Engineer: This site on a bacterial lasso peptide biosynthesis B2 protein mixes greasy side chains with polar backbone groups and a few charges. How does a nanobody cover the first without leaving the others short of partners?

The target sequence is MDNAMDAPTTPLPMTTKLRIAARVWLSFLRVVLRDPREPLPQFVARLGRVAPQRTERIAPIRLKGAVLRILRLGPWRPTCLANALVLYRLLHEQGDPAELVIGLPLAARDHQAHAWVELDGQDLGPFPGRQHSALARFS

The starting nanobody is QVQLQESGGGLVQAGGSLRLSCKASGITGPFDAMTWYRQAPGKERELVALITIEGDIKTVDSVKGRFTISRDNVQNTVYLEMNNLKPEDTAVYYCNAFDFNIWREYWGQGTQVTVSS

Structure prediction before any mutation:
Amino acid sequence: MDNAMDAPTTPLPMTTKLRIAARVWLSFLRVVLRDPREPLPQFVARLGRVAPQRTERIAPIRLKGAVLRILRLGPWRPTCLANALVLYRLLHEQGDPAELVIGLPLAARDHQAHAWVELDGQDLGPFPGRQHSALARFS
Amino acid sequence: QVQLQESGGGLVQAGGSLRLSCKASGITGPFDAMTWYRQAPGKERELVALITIEGDIKTVDSVKGRFTISRDNVQNTVYLEMNNLKPEDTAVYYCNAFDFNIWREYWGQGTQVTVSS
Repeated sequence: MDNAMDAPTTPLPMTTKLRIAARVWLSFLRVVLRDPREPLPQFVARLGRVAPQRTERIAPIRLKGAVLRILRLGPWRPTCLANALVLYRLLHEQGDPAELVIGLPLAARDHQAHAWVELDGQDLGPFPGRQHSALARFS
Repeated sequence: QVQLQESGGGLVQAGGSLRLSCKASGITGPFDAMTWYRQAPGKERELVALITIEGDIKTVDSVKGRFTISRDNVQNTVYLEMNNLKPEDTAVYYCNAFDFNIWREYWGQGTQVTVSS
């Protein structure tokens, strides 16, 4: 498969868009229904243990964009962690060994800890972490 | 209700040393990360050093080799040993504690460190 950054610019078929939307919402439900008594590292490991999907692999940058657009359609305002966990799950569903990264801000006003996804050393966000110092990585 | 209390700040001559402490109360378990930030007049609050529950340490380049962070998980206390202090280290130093399982962070009220030349 091609590198995620070399993905074609051709529009995705409607059936593929609907499948991605279904995957995004199912993954979001897994995140929202997380038992907070389960430690986050264990939840992330479990979220990434998914059987490979037999669907066409989608460039990770396109998946990032899809996660952002689709989650915006609902009445919710998902946190940076929720967005990152959804992208993390979708990447693992297609065999991409993404990491979830948690970091603290380098410069804080009333700032918060932040979560993002990395794949092959590249920050995929969906909200980038380049103004944060990583404190933990999970896969 | 978690509360963080910083102590150990004060006035010191350039080249001197201080030891900051931050004690967490109102919780029985250790935090996933404890961090020192500082805010100089007219500047944004910037990260200085962090230490995770596993003992991993990250220190910003401007204080590397001069500042040492450590923690005592039994007493829920984090320390910052500051050596070879410089006037540019003058700031209010803030303690931060983070529990990533419930996605909560807590801030102390800050302690003033003043380094005179």

Analyst: We can take that substitution by substitution, numbering each chain sequentially rather than by an antibody scheme. Every structure and binding effect we discuss is a computational prediction, not a measurement.

Engineer: The first trial puts tyrosine in place of binder Leu50 and arginine in place of Asp56, both in CDR2. Leu50 rests against target Leu135, while Asp56 has no lasting contact. Is this variant a weaker or stronger partner?

Analyst: Stronger, the prediction suggests, so it becomes the working design. Tyr50 meets target Leu104 and Leu135 and takes over binder Lys58's hydrogen bond to the target's Ala134 backbone. Arg56 bonds to the backbone of target Leu135. Broader leucine coverage and the added backbone bond may both help, but neither substitution is isolated.

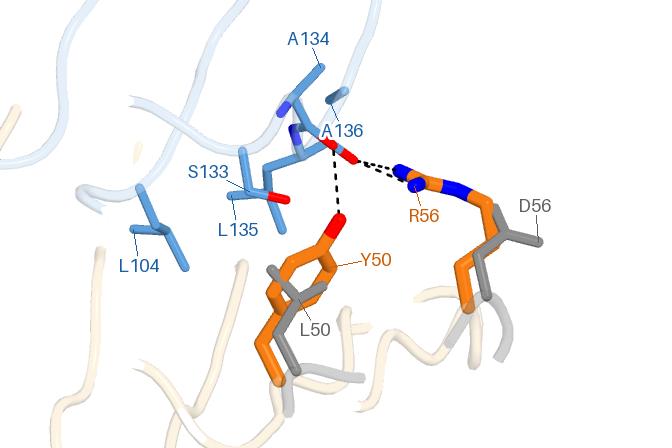
Tyrosine in place of Leu50 and arginine in place of Asp56 near target Leu104, Ala134 and Leu135, with old side chains gray, new ones orange and target residues blue. Each close-up shows one of several predicted models, with close polar atoms joined by dashes; the text goes by what most predictions agree on, which may be fewer bonds.

Engineer: In CDR3, Phe100 touches target Leu40, Ile102, Leu135, Ala136 and Phe138. How does methionine in its place affect the thermodynamic favourability of binding?

Analyst: It is predicted to go up, and Met100 joins the working design. It keeps target Leu40, Ile102 and Phe138, while binder Phe98 gains target Ile102 and Leu135, and binder Tyr50 bonds to target Ser133. A flexible nonpolar chain may let its neighbours settle better than the ring does.

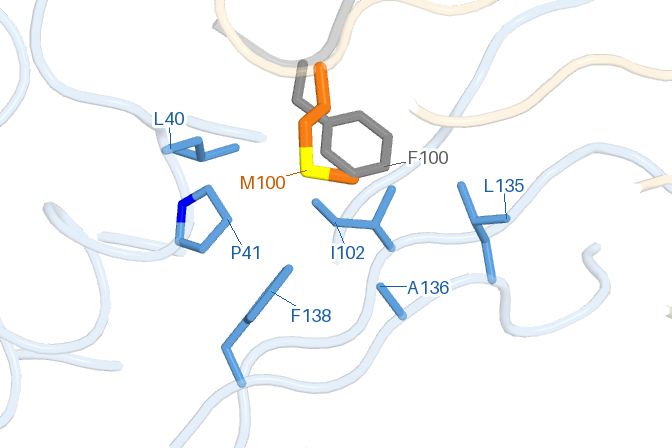
Methionine in place of Phe100, with target Leu40, Ile102, Leu135 and Phe138.

Engineer: Binder Tyr50 contacts target Leu104 and Ser133 through Leu135, and binder Asn101 contacts target Arg34, Pro39 and Leu40. Will valine in place of Tyr50 and serine in place of Asn101 let the binder engage more strongly?

Analyst: No, far less strongly, as modelled. Val50 keeps only target Leu104, and Ser101 only its backbone bond to target Arg34. Both shorter side chains probably fail to reach their former partners, though the blame cannot be divided.

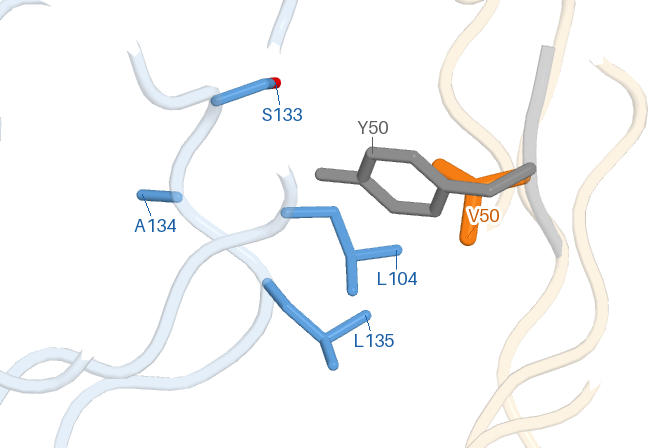
Valine in place of Tyr50, with target Leu104, Ser133, Ala134 and Leu135.

Engineer: Binder Arg56 bonds to target Leu135, and Phe98 in CDR3 sits among target Ile102, Leu104, Ala113 and Leu135. Does asparagine in place of Arg56, with serine in place of Phe98, weaken binding?

Analyst: Yes, predicted binding falls sharply. No reliable bound arrangement emerges, so the new contacts are unknown. Removing a ring from that nonpolar cluster is a plausible cause, but losing the arginine may contribute.

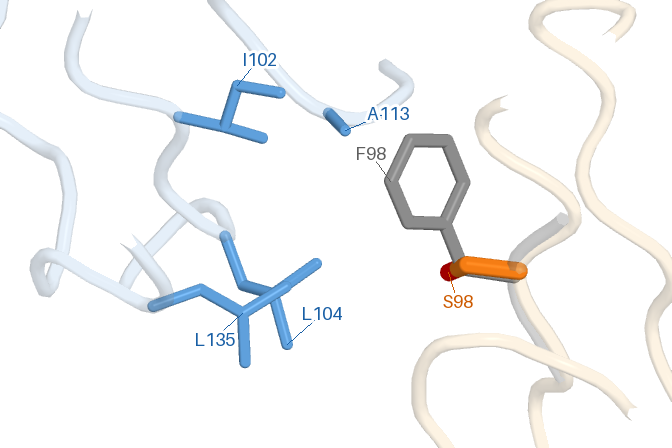
Serine in place of Phe98, with target Ile102, Leu104, Ala113 and Leu135.

Engineer: The binder's own Ile102, in CDR3, has no persistent target contact. Does valine in its place leave binding unchanged?

Analyst: Yes, essentially unchanged in the prediction. Valine finds no steady partner either, which probably explains the indifference. The working design keeps isoleucine.

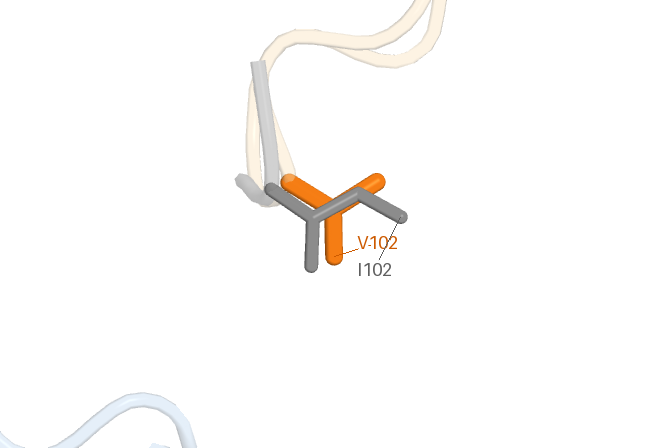
Valine in place of binder Ile102, with no target residue near enough to draw.

Engineer: Lys58 in CDR2 only grazes target Ser133. With arginine in its place, is the binder a weaker or stronger partner?

Analyst: Apparently neither, by the computation, so lysine stays. Arg58 hydrogen-bonds to target Ser133, but that may merely replace bonds to water.

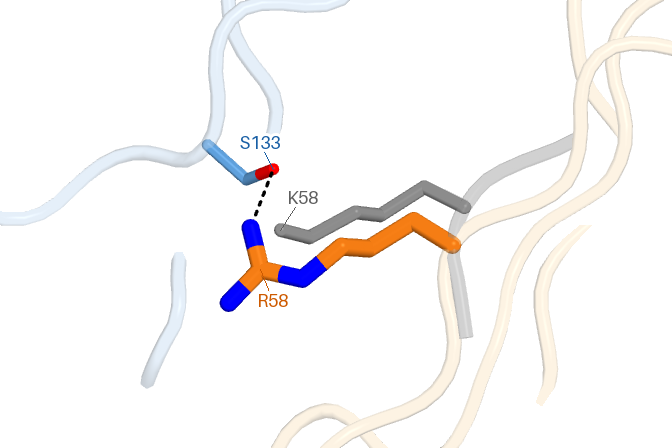
Arginine in place of Lys58, with target Ser133.

Engineer: Thr52 in CDR2 lies against target Leu135. How does lysine in its place affect the favourability of binding?

Analyst: It is predicted to be about the same, and threonine stays. Lys52 keeps the packing and bonds to the backbone of target Leu135, but binder Arg56 loses its bond there. This looks like one donor displacing another.

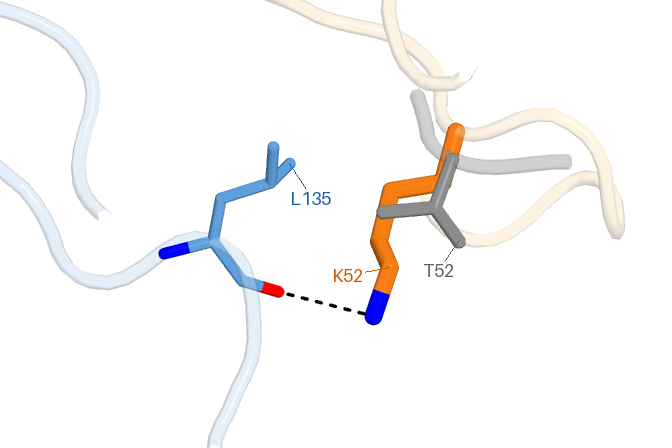
Lysine in place of Thr52, with target Leu135.

Engineer: Binder Met100 touches target Leu40, Ile102 and Phe138. Will arginine in its place make the binder engage more strongly?

Analyst: No, less strongly, according to the prediction. Arg100 retains target Ile102 and Phe138 but loses Leu40. Flexibility alone seems insufficient, since a charge is probably costly among these hydrocarbon side chains.

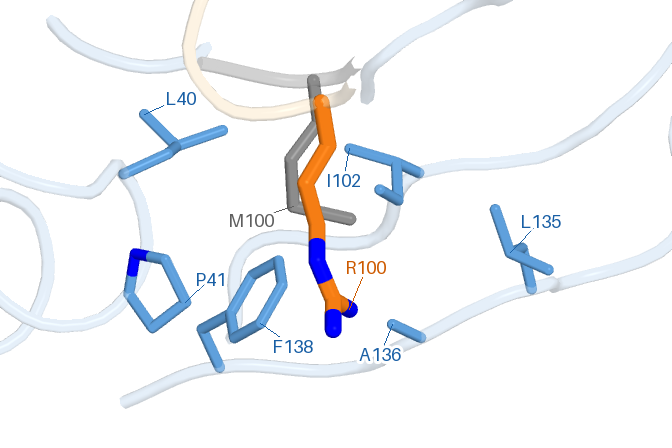
Arginine in place of Met100, with target Leu40, Ile102 and Phe138.

Engineer: Thr35 in CDR1 brushes target Leu104, while Trp103 in CDR3 contacts target Leu81, Ile102, Ala113, His114 and Ala115. Does asparagine in place of Thr35, with serine in place of Trp103, weaken binding?

Analyst: Yes, the predicted loss is large. Asn35 settles against target Leu104, but Ser103 scarcely reaches target Leu81, and binder Glu105 loses its packing against target Ala113. Losing the broad indole surface is the likelier cause, though it is not tested alone.

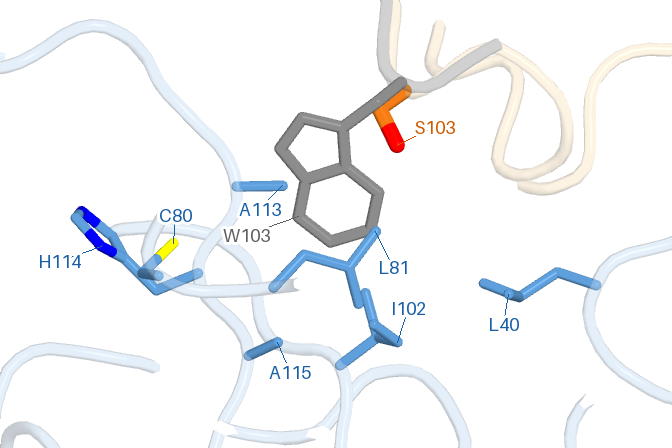
Serine in place of Trp103, with target Leu81, Ile102, Ala113, His114 and Ala115.

Engineer: Glu105 in CDR3 lies along target Gln112 and Ala113, bonding to the latter's backbone. Does tyrosine in its place leave binding unchanged?

Analyst: Yes, computed binding is about level, so it is not adopted. Tyr105 adds target His111 but gives up the backbone bond. Binder Tyr50 also loses its bond to target Ser133, and binder Thr52 its contact with target Leu135. Gains and losses may cancel.

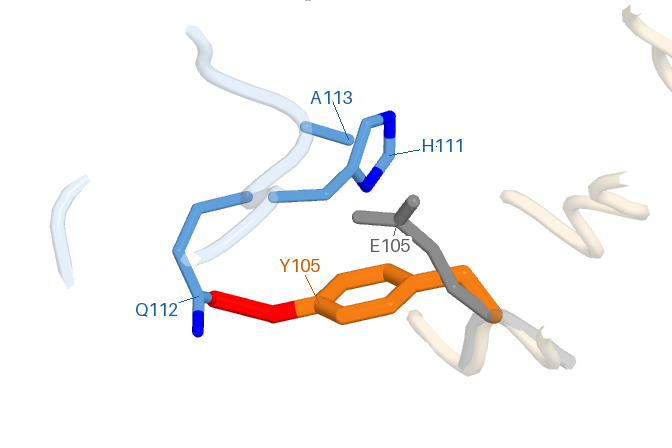
Tyrosine in place of Glu105, with target His111, Gln112 and Ala113.

Engineer: Take glycine in place of CDR1's Ala33, which touches target Leu135, and methionine in place of Glu105, beside target Gln112 and Ala113. Is that a weaker or stronger partner?

Analyst: Stronger, as modelled, and both enter the working design. Gly33 hardly meets target Leu135, while Met105 lies along target Gln112 and Ala113 without the hydrogen bond. These contacts do not explain the gain. Methionine may shed water more cheaply than glutamate, but glycine could also contribute.

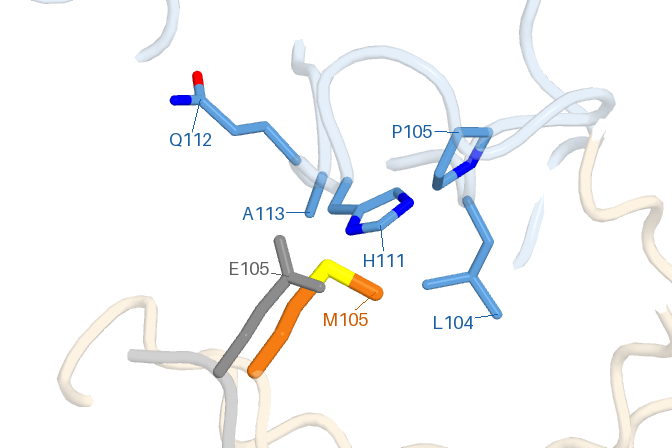
Methionine in place of Glu105, with target Leu104, His111, Gln112 and Ala113.

Engineer: Binder Thr35 now rests on target Leu104. Binder Tyr50 covers target Leu104 and Leu135 and bonds to the Ala134 backbone. How do alanine in place of Thr35 and arginine in place of Tyr50 affect favourability?

Analyst: It is expected to be largely unaffected, and neither is kept. Leucine packing fades at both positions, and binder Arg56 loses its bond, but Arg50 still bonds to target Ala134. That bond may be what matters most here, though the contacts leave such tolerance partly unexplained.

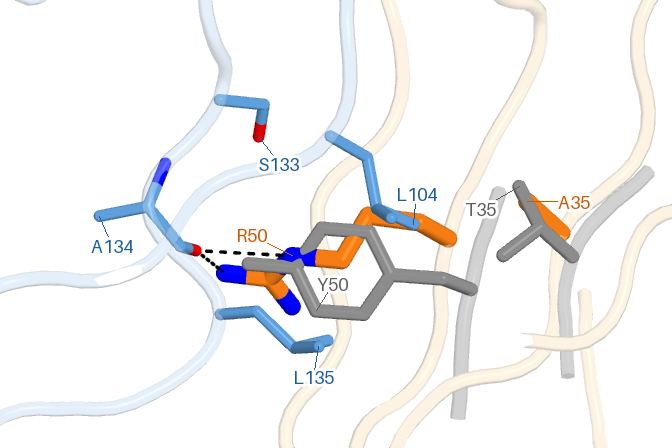
Arginine in place of Tyr50 and alanine in place of Thr35, with target Leu104, Ala134 and Leu135.

Engineer: Binder Thr52 touches target Leu135, and binder Phe98 touches target Ile102, Leu104, Ala113 and Leu135. Will lysine in place of Thr52 and isoleucine in place of Phe98 give stronger engagement?

Analyst: No, much weaker in the prediction. Ile98 only skims target Ile102, Ala113 and Leu135, and binder Met100 loses target Pro41. Lys52 again takes over binder Arg56's bond. Since that lysine is neutral alone in an earlier design, the ring's loss probably dominates: isoleucine is greasy but seems too small.

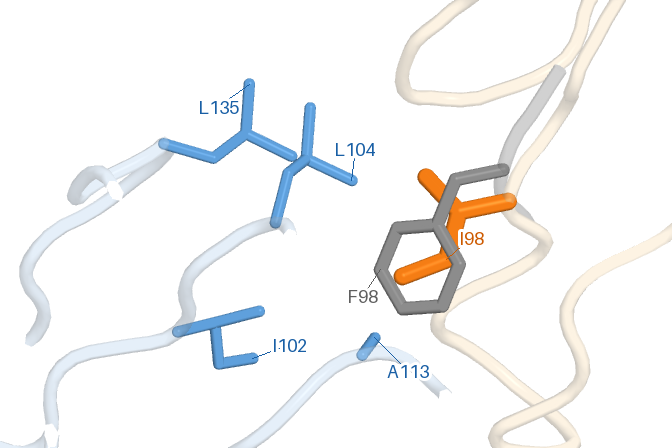
Isoleucine in place of Phe98, with target Ile102, Leu104, Ala113 and Leu135.

Engineer: Does lysine in place of binder Tyr50, which contacts target Leu104, Ala134 and Leu135, weaken binding?

Analyst: No, predicted binding looks unaffected, and tyrosine stays. Lys50 touches target Ser133 and Leu135 and bonds to Ser133 and the Ala134 backbone, though binder Thr35 loses target Leu104. Tyrosine, arginine and lysine all donate to that backbone, which leucine and valine side chains cannot, suggesting a preference for a long donor.

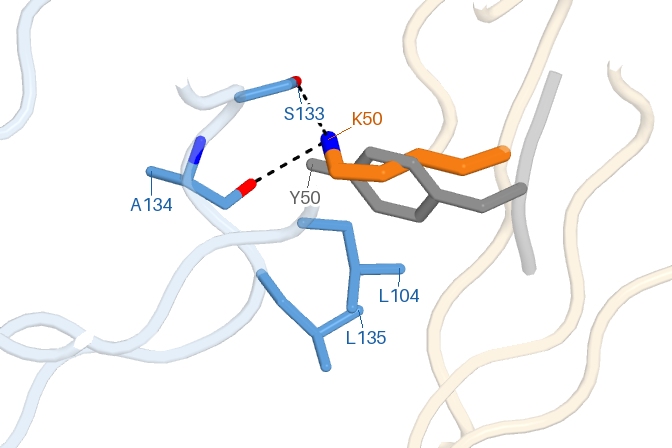
Lysine in place of Tyr50, with target Leu104, Ser133, Ala134 and Leu135.

Engineer: Binder Gly33 grazes target Leu135, and binder Thr35 contacts target Leu104. Does glutamate in place of Gly33, with serine in place of Thr35, leave binding unchanged?

Analyst: No, computed binding goes down. Glu33 reaches both leucines, Ser35 has no steady partner, and binder Thr52, Phe98 and Met100 each lose some packing. A carboxylate may crowd this nonpolar patch, although threonine's missing methyl could matter too.

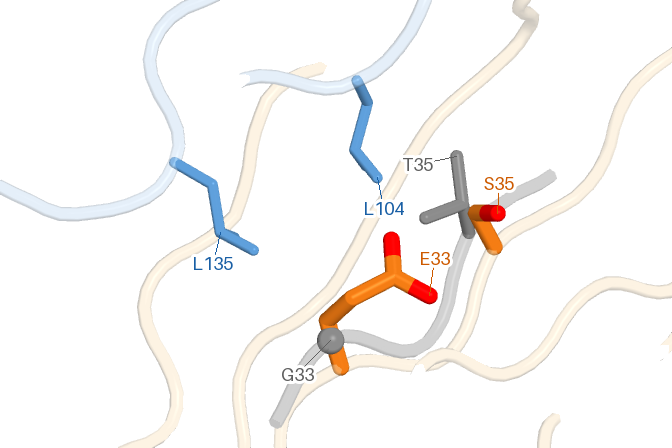
Glutamate in place of Gly33 and serine in place of Thr35, with target Leu104 and Leu135.

Engineer: Binder Phe98 and Trp103 share target Ile102 and Ala113, and between them reach target Leu40, Leu81, Leu104 and Leu135. With aspartate in place of Phe98 and phenylalanine in place of Trp103, is the binder a weaker or stronger partner?

Analyst: Far weaker, the prediction suggests, with no trustworthy bound structure to inspect. A charge in the greasy cluster and a smaller ring beside it could each hurt.

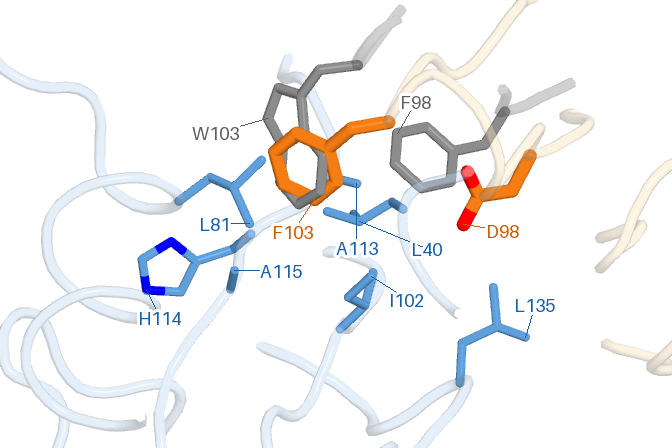
Aspartate in place of Phe98 and phenylalanine in place of Trp103, with target Leu81, Ile102, Leu104, Ala113 and Leu135.

Engineer: Which design comes out best overall?

Analyst: The one carrying Gly33, Tyr50, Arg56, Met100 and Met105. It is predicted to bind far better than the start, with a confidently modelled interface.

Its sequence is QVQLQESGGGLVQAGGSLRLSCKASGITGPFDGMTWYRQAPGKERELVAYITIEGRIKTVDSVKGRFTISRDNVQNTVYLEMNNLKPEDTAVYYCNAFDMNIWRMYWGQGTQVTVSS

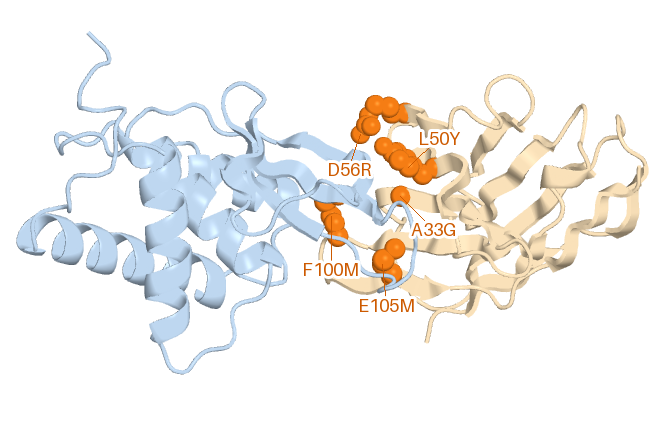
The whole final complex, with the target pale blue, the binder pale orange and side chains that differ from the start as orange spheres.

Engineer: What does this target want from a binder?

Analyst: The predictions favor a nonpolar CDR3 core around target Ile102, with large rings at binder positions 98 and 103 and flexible methionine at 100. Around it they favor hydrogen bonds to the target's backbone, from a long donor at 50, Arg56 and Asn101, plus Gly33 and Met105 as a pair. Much of that evidence comes from double substitutions. Framework Tyr37, Glu44, Arg45, Leu47 and Trp107 hold the target loop around Ala108, including a salt bridge from Glu44 to target Arg109, but these are never varied.

The predictions argue against shrinking the core rings, shortening binder positions 50 and 101 together, or placing charge at 100 and probably at 33 or 98. Extra hydrogen bonds seem to offer little when they only displace an existing partner.